User: The target is the CggR N-terminal DNA binding domain-containing protein from Archaea: MTENRDPVGSLSEDVELLERHISILKTVRENQPVGLIRLSEMTGIPKHRVRYSLKLLEQQGIIHATPDGATVTDRYDGFMNEISRYIDDLAGKIEELRKLL

The starting design is a 78-residue minibinder: DEEEEEEEIEEIEEGADLILGAEDLESATRIFDALIRRIKRLLRRRGGNLRRILRAAARVFSSYLRFLWRYFIRNFRQ

Structure prediction before any mutation:
Amino acid sequence: MTENRDPVGSLSEDVELLERHISILKTVRENQPVGLIRLSEMTGIPKHRVRYSLKLLEQQGIIHATPDGATVTDRYDGFMNEISRYIDDLAGKIEELRKLL
Amino acid sequence: DEEEEEEEIEEIEEGADLILGAEDLESATRIFDALIRRIKRLLRRRGGNLRRILRAAARVFSSYLRFLWRYFIRNFRQ
Repeated sequence: MTENRDPVGSLSEDVELLERHISILKTVRENQPVGLIRLSEMTGIPKHRVRYSLKLLEQQGIIHATPDGATVTDRYDGFMNEISRYIDDLAGKIEELRKLL
Repeated sequence: DEEEEEEEIEEIEEGADLILGAEDLESATRIFDALIRRIKRLLRRRGGNLRRILRAAARVFSSYLRFLWRYFIRNFRQ
């Protein structure tokens, strides 16, 4: 509980959440069509977290739910390219701070 | 002066909250970049409270990461 008030712990939790979303998304891309149970088994992520991520990604049009399981949409490449650029910039800023220590 | 450093750190932490309230990616990124520059200045000063400065930095990074995720999730429906 103190992690949410601790900035370092809060940042760690934010990174973990992003990592889970991206891991699930990549796993869908590589194994589509794929259902909730199999995604949970392949990623090691609990089913309730996988369900949350799939719902969020479907609401945003990045994943499409079908009777045979989840698939990515044509928005996958654009999403991954865009977010990667900003994550790379953030990583660069962290490295800049590390060098000042 | 330690009091001046504390005030600067508090202003940086308040600025991190502004990132979360930004209306668009350009504004959030400008605020983020400005706050990182202020943190770099604090780190270059000798005798500062390193632990406090790094905690403020973590808050700035956390706010920006949360903004980015929200922004990309919200805006890729188009």

Where do they meet?

Expert: The binder's second and third helices cover a largely helical surface of the target. It includes the nonpolar L11, L18, L56, F79, Y86, L90 and L97, along with the charged D14, E82, K93 and E96. All structures and outcomes here are computed by a model, so real binding may differ. Each mutant is compared with the reference, the best design so far.

User: What does T29Q+R66M+R74L do? Binder T29 and R74 graze target Y86 and Q60, while R66 hydrogen-bonds to target S10 and forms a salt bridge with D14.

Expert: The mutant is a poorer predicted binder. Q29 packs against target Y86 and L74 makes a backbone hydrogen bond to Q60, but M66 only brushes D14. Losing the arginine's polar bonds may outweigh those gains, though the swaps aren't separated.

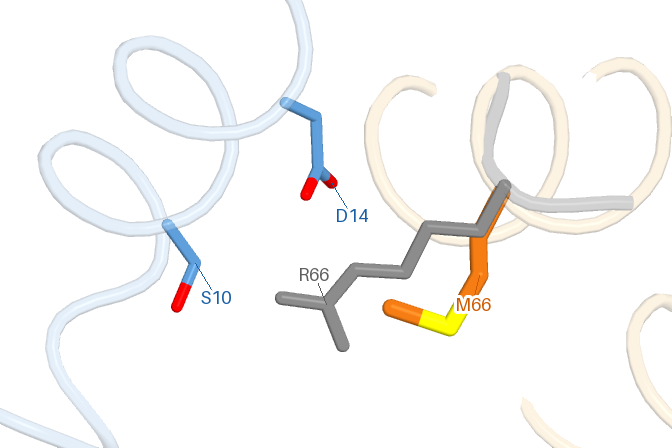
R66M beside target S10 and D14, with the old side chain gray, the new one orange and target residues blue. In every panel, a dashed line is a polar contact in that particular model; some don't hold up in repeat predictions, and the text doesn't count them.

User: And L25R+L65V+F72E? Binder L25 rests on target Y86, L65 on D14, V15 and L90, and F72 on F79, E82, I83 and Y86.

Expert: This is computed to be highly unfavorable, and no reliable bound arrangement emerges. Putting two charges into nonpolar packing while shortening a third side chain probably undermines the interface.

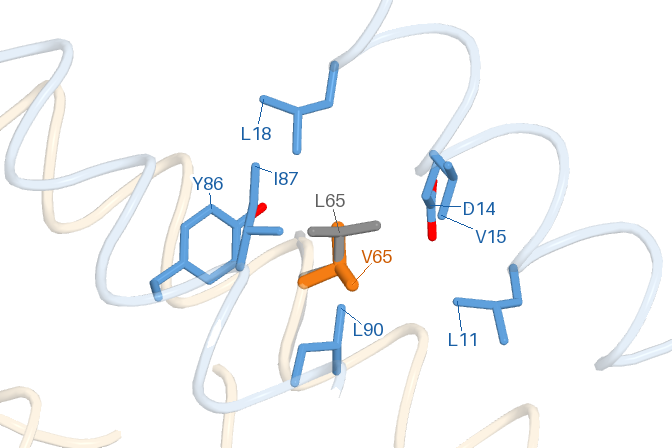
L65V among target L11, D14, V15, L18, Y86, I87 and L90.

User: What about F32R+F72W+R77N? Binder F32 lies against target K93, F72 covers the patch around F79, and R77 skims R75.

Expert: The combination is predicted to be harmless, but no improvement, so the reference stays. W72 keeps the same partners, suggesting room for another nonpolar shape. R32 pairs with target D89 but sits near the like-charged K93, effects that may cancel. N77 has no lasting contact.

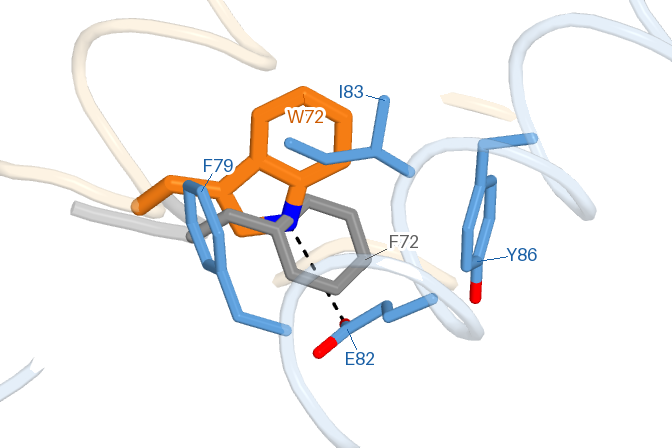
F72W against target F79, E82, I83 and Y86.

User: Binder R59 hardly reaches target P7. How does R59K fare?

Expert: Predicted binding is essentially unchanged, and the swap isn't kept. K59 also just grazes target P7, so exchanging positive side chains at this margin seems to matter little.

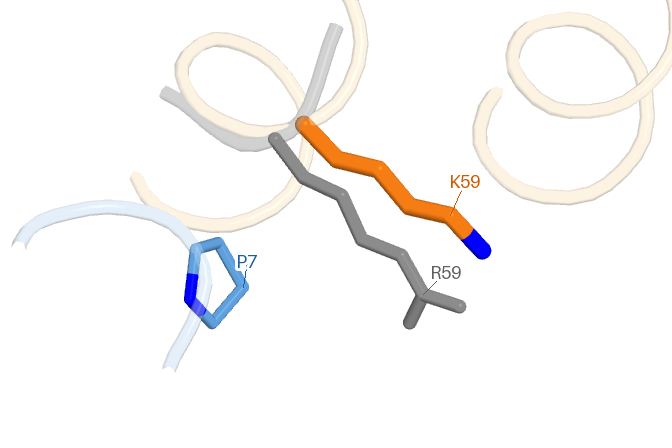
R59K near target P7.

User: Consider I36Y+R55S+N75K. Binder I36 packs against target K93, R55 pairs with D6 and touches P7, and N75 has no regular partner.

Expert: This mutant is predicted to bind more tightly and becomes the reference. Y36 packs against target K93 and L97 and hydrogen-bonds to E96 and the K93 backbone. K75 forms a salt bridge with target E82, while S55 gives up the one with D6. Tyrosine's ring and hydroxyl seem suited to this partly nonpolar, partly charged spot, but the lysine may contribute too.

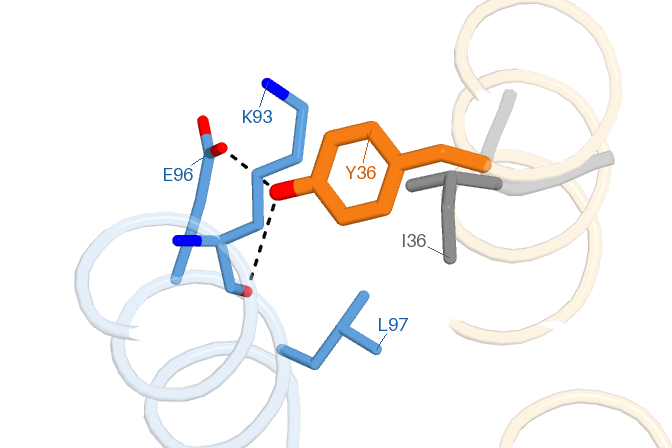
I36Y beside target K93, E96 and L97.

User: What happens with F32L+S55G+R66A? Binder F32 now touches target L90 and K93, S55 grazes P7, and R66 bonds to S10 and D14.

Expert: It is a much poorer predicted binder. L32 and G55 keep similar contacts, but A66 loses hold of the target. As with methionine, the bonds to target S10 and D14 vanish, making that swap a suspect. Glycine may also loosen the binder's helix.

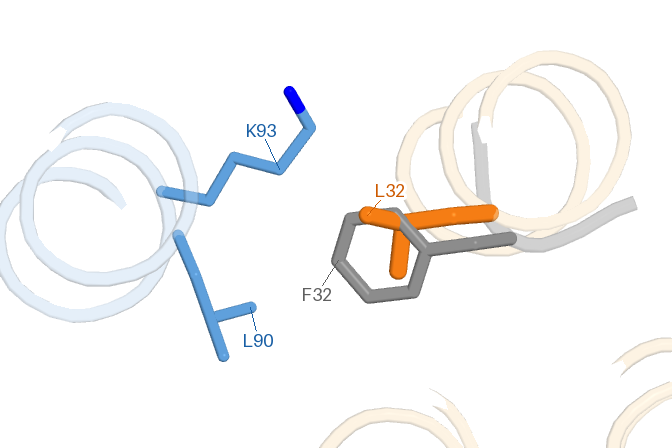
F32L next to target L90 and K93.

User: Binder I73 sits against target Q60 and F79. What does I73W do?

Expert: The swap is predicted to be very harmful. W73 touches target Q60 but not F79, and binder W69 loses target L56. The large ring probably fits poorly and disturbs neighboring packing.

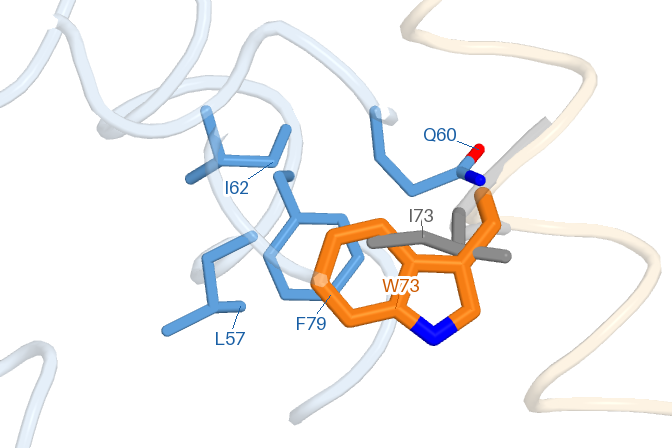
I73W with target L57, Q60, I62 and F79.

User: And L54E+S55A+A57R? Binder L54 packs against target L101, while S55 and A57 just brush P7 and L97.

Expert: The model predicts weaker binding. R57 reaches target L97, but E54 and A55 make no stable contact, and binder Y36 loses its bond to the target K93 backbone. Glutamate is probably a poor partner for target L101, although any of the swaps could contribute.

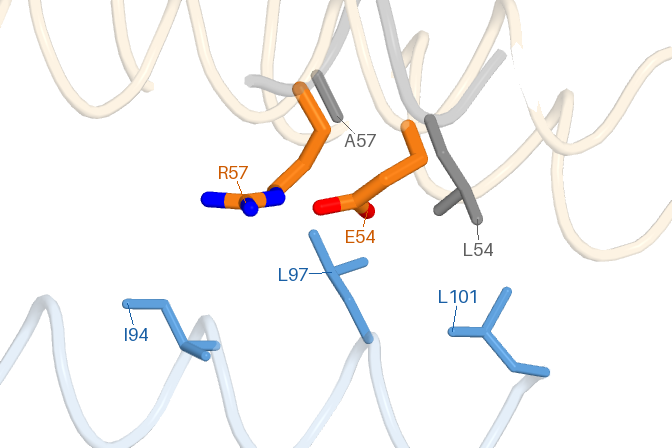
A57R and L54E near target I94, L97 and L101.

User: How about R59K+S62T+L65F? Binder R59 skims target P7, S62 touches L11 and hydrogen-bonds to D14, and L65 rests on L90.

Expert: Together they are computed to be strongly unfavorable. K59 packs against target P7, T62 loses the hydrogen bond, and F65 meets D14, L18 and I87 instead of L90. R59K alone is neutral in the starting design, so added bulk at 62 or 65 is the likelier cause.

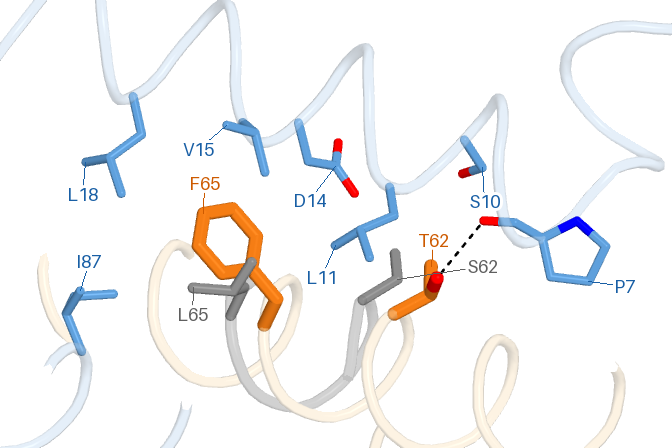
L65F and S62T among target P7, S10, L11, D14, V15, L18 and I87.

User: What of S55Q+K75Y+Q78L? Binder K75 pairs with target E82, while S55 and Q78 lightly touch target P7 and R75.

Expert: This mutant is predicted to bind more weakly. Q55 and L78 remain marginal, and Y75 finds no consistent partner. The lost salt bridge to target E82 is a plausible explanation.

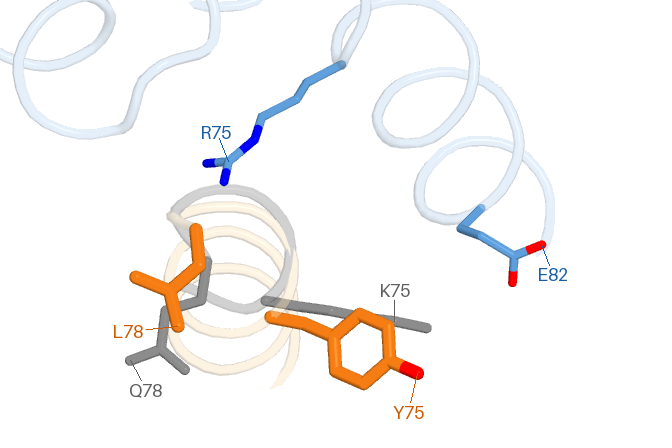
Q78L and K75Y near target R75 and E82.

User: What does S62L do, given that binder S62 touches target L11 and bonds to D14?

Expert: It gives a far poorer predicted binder. L62 still touches target L11 but cannot hydrogen-bond to D14, and binder A58 and F61 both lose L11. Together with the threonine mutant, this suggests a tight space suited to serine's small size and hydroxyl.

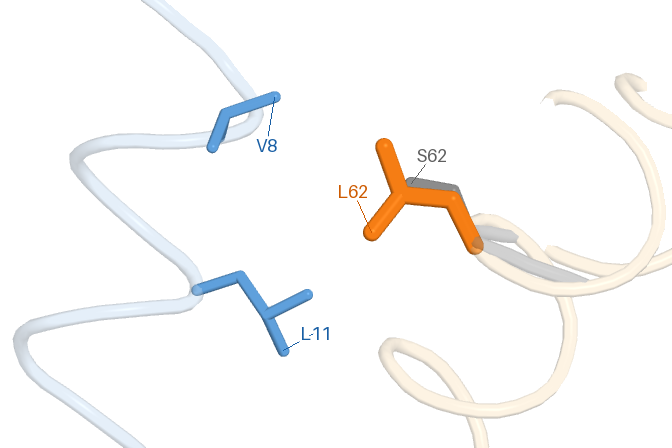
S62L beside target V8 and L11, with the old binder laid onto the new pose.

User: Binder L68 packs against target Y86. What about L68Y?

Expert: The change is computed to be very unfavorable. Y68 keeps target Y86 and binder Y64 gains it, but binder L25 and F72 lose it, and the salt bridge from binder D33 to target K93 breaks. The bigger ring likely displaces its neighbors.

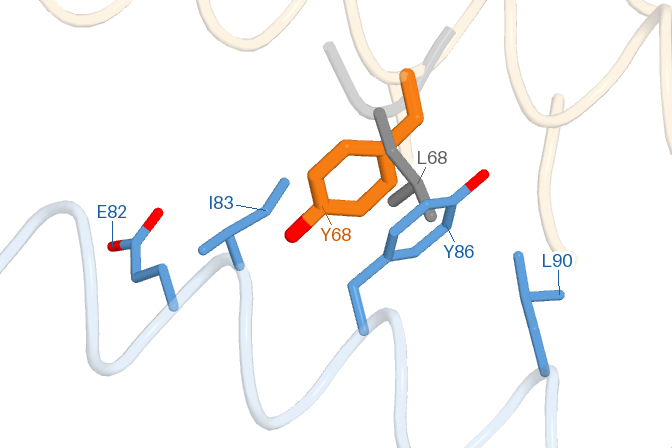
L68Y among target E82, I83, Y86 and L90.

User: And V60A+F72L+R77S? Binder V60 has no steady contact, and F72 covers target F79, E82, I83 and Y86. Binder R77 now touches target Q60 and makes a backbone hydrogen bond to R75.

Expert: The result is a better predicted binder and the new reference. L72 keeps the same partners, S77 still touches target Q60, and A60 stays off the interface. The contacts don't explain the gain, though they suggest position 72 needs no aromatic ring.

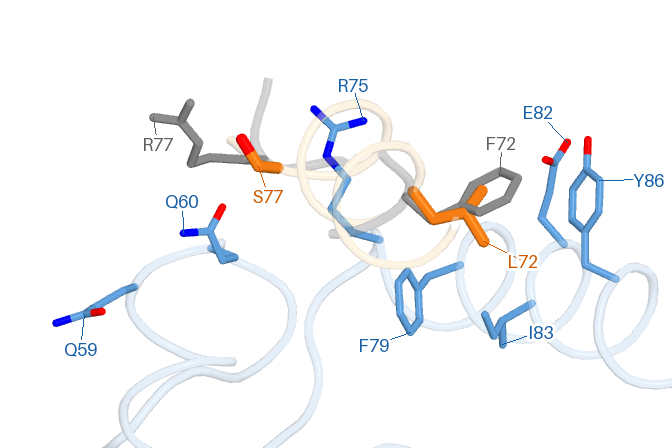
F72L and R77S with target Q59, Q60, R75, F79, E82, I83 and Y86.

User: How does I73L fare, with binder I73 lying against target Q60 and F79?

Expert: It is predicted to be helpful and joins the reference. L73 keeps both partners and adds target L56. Leucine branches farther from the backbone than isoleucine, which may improve the fit without tryptophan's bulk.

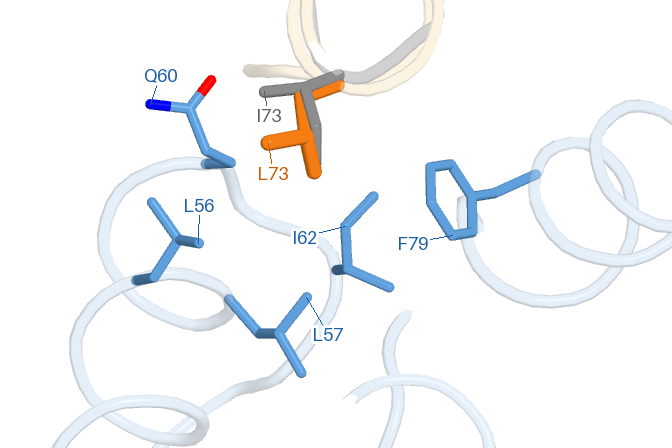
I73L with target L56, L57, Q60, I62 and F79.

User: What about F61L+L68W+W69Q? Binder F61 contacts target L11, L90, K93, I94 and L97. L68 touches target Y86, and W69 spans L18, H21, L56 and F79.

Expert: The mutant is predicted to bind far more weakly, and the model cannot place it with confidence. Two broadly packed rings disappear, while position 68 grows, as in the tyrosine mutant. Any of these could be responsible.

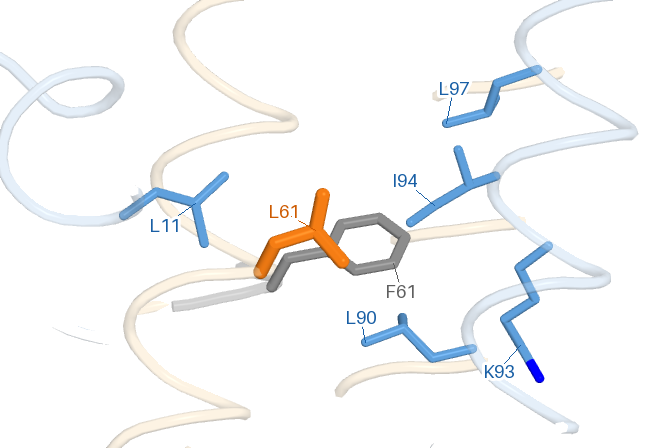
F61L among target L11, L90, K93, I94 and L97.

User: Binder S77 touches target Q60 and, in this reference, makes a backbone hydrogen bond to R75. What does S77T do?

Expert: The swap is predicted to be harmful. T77 keeps those contacts and adds a hydrogen bond to target Q60, but binder Q78 loses its backbone-to-backbone bond with that residue. Threonine's extra methyl may shift the binder's tail.

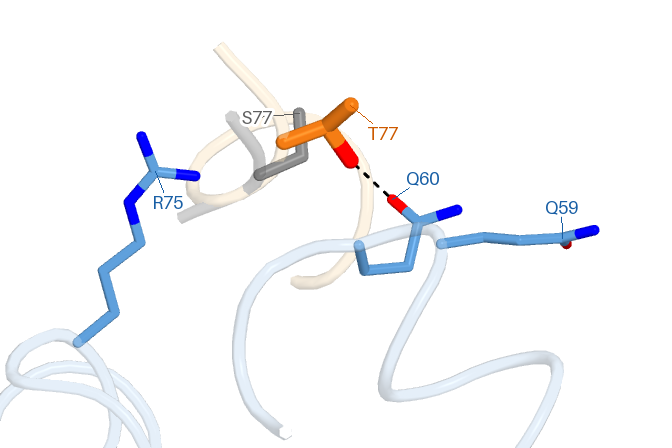
S77T near target Q59, Q60 and R75.

User: Which design comes out best overall?

Expert: The one carrying I36Y+R55S+V60A+F72L+I73L+N75K+R77S. It is a far better predicted binder than the start, with a confidently modelled interface.

Its sequence is: DEEEEEEEIEEIEEGADLILGAEDLESATRIFDALYRRIKRLLRRRGGNLRRILSAAARAFSSYLRFLWRYLLRKFSQ

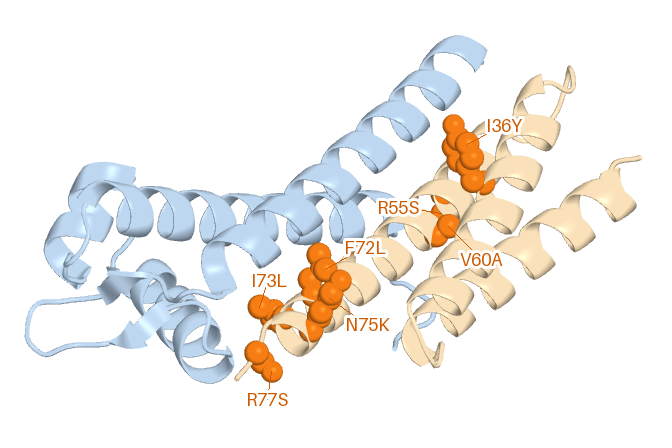
The whole final complex, with the target pale blue, the binder pale orange and side chains that differ from the start as orange spheres.

User: What does this target want from a binder?

Expert: The predictions favor a closely fitted nonpolar core. Binder F61 covers the patch around target L11, L90 and L97, and W69 the one around L18 and L56, though neither is changed alone. Leucines suit binder 68 against target Y86, 72 against F79 and I83, and 73 against L56. The best design also retains binder L54 and L65.

Around that core, the predictions favor matched polar groups: serine at binder 62 and arginine at 66 for target D14, tyrosine at 36 for K93 and E96, and lysine at 75 for E82. The evidence for the last three comes from combined swaps. Serine is preferred to threonine at binder 77.

They argue against extra bulk at binder 62, large rings at 68 or 73 and, less certainly, charges in place of the nonpolar side chains at 25, 54 or 72.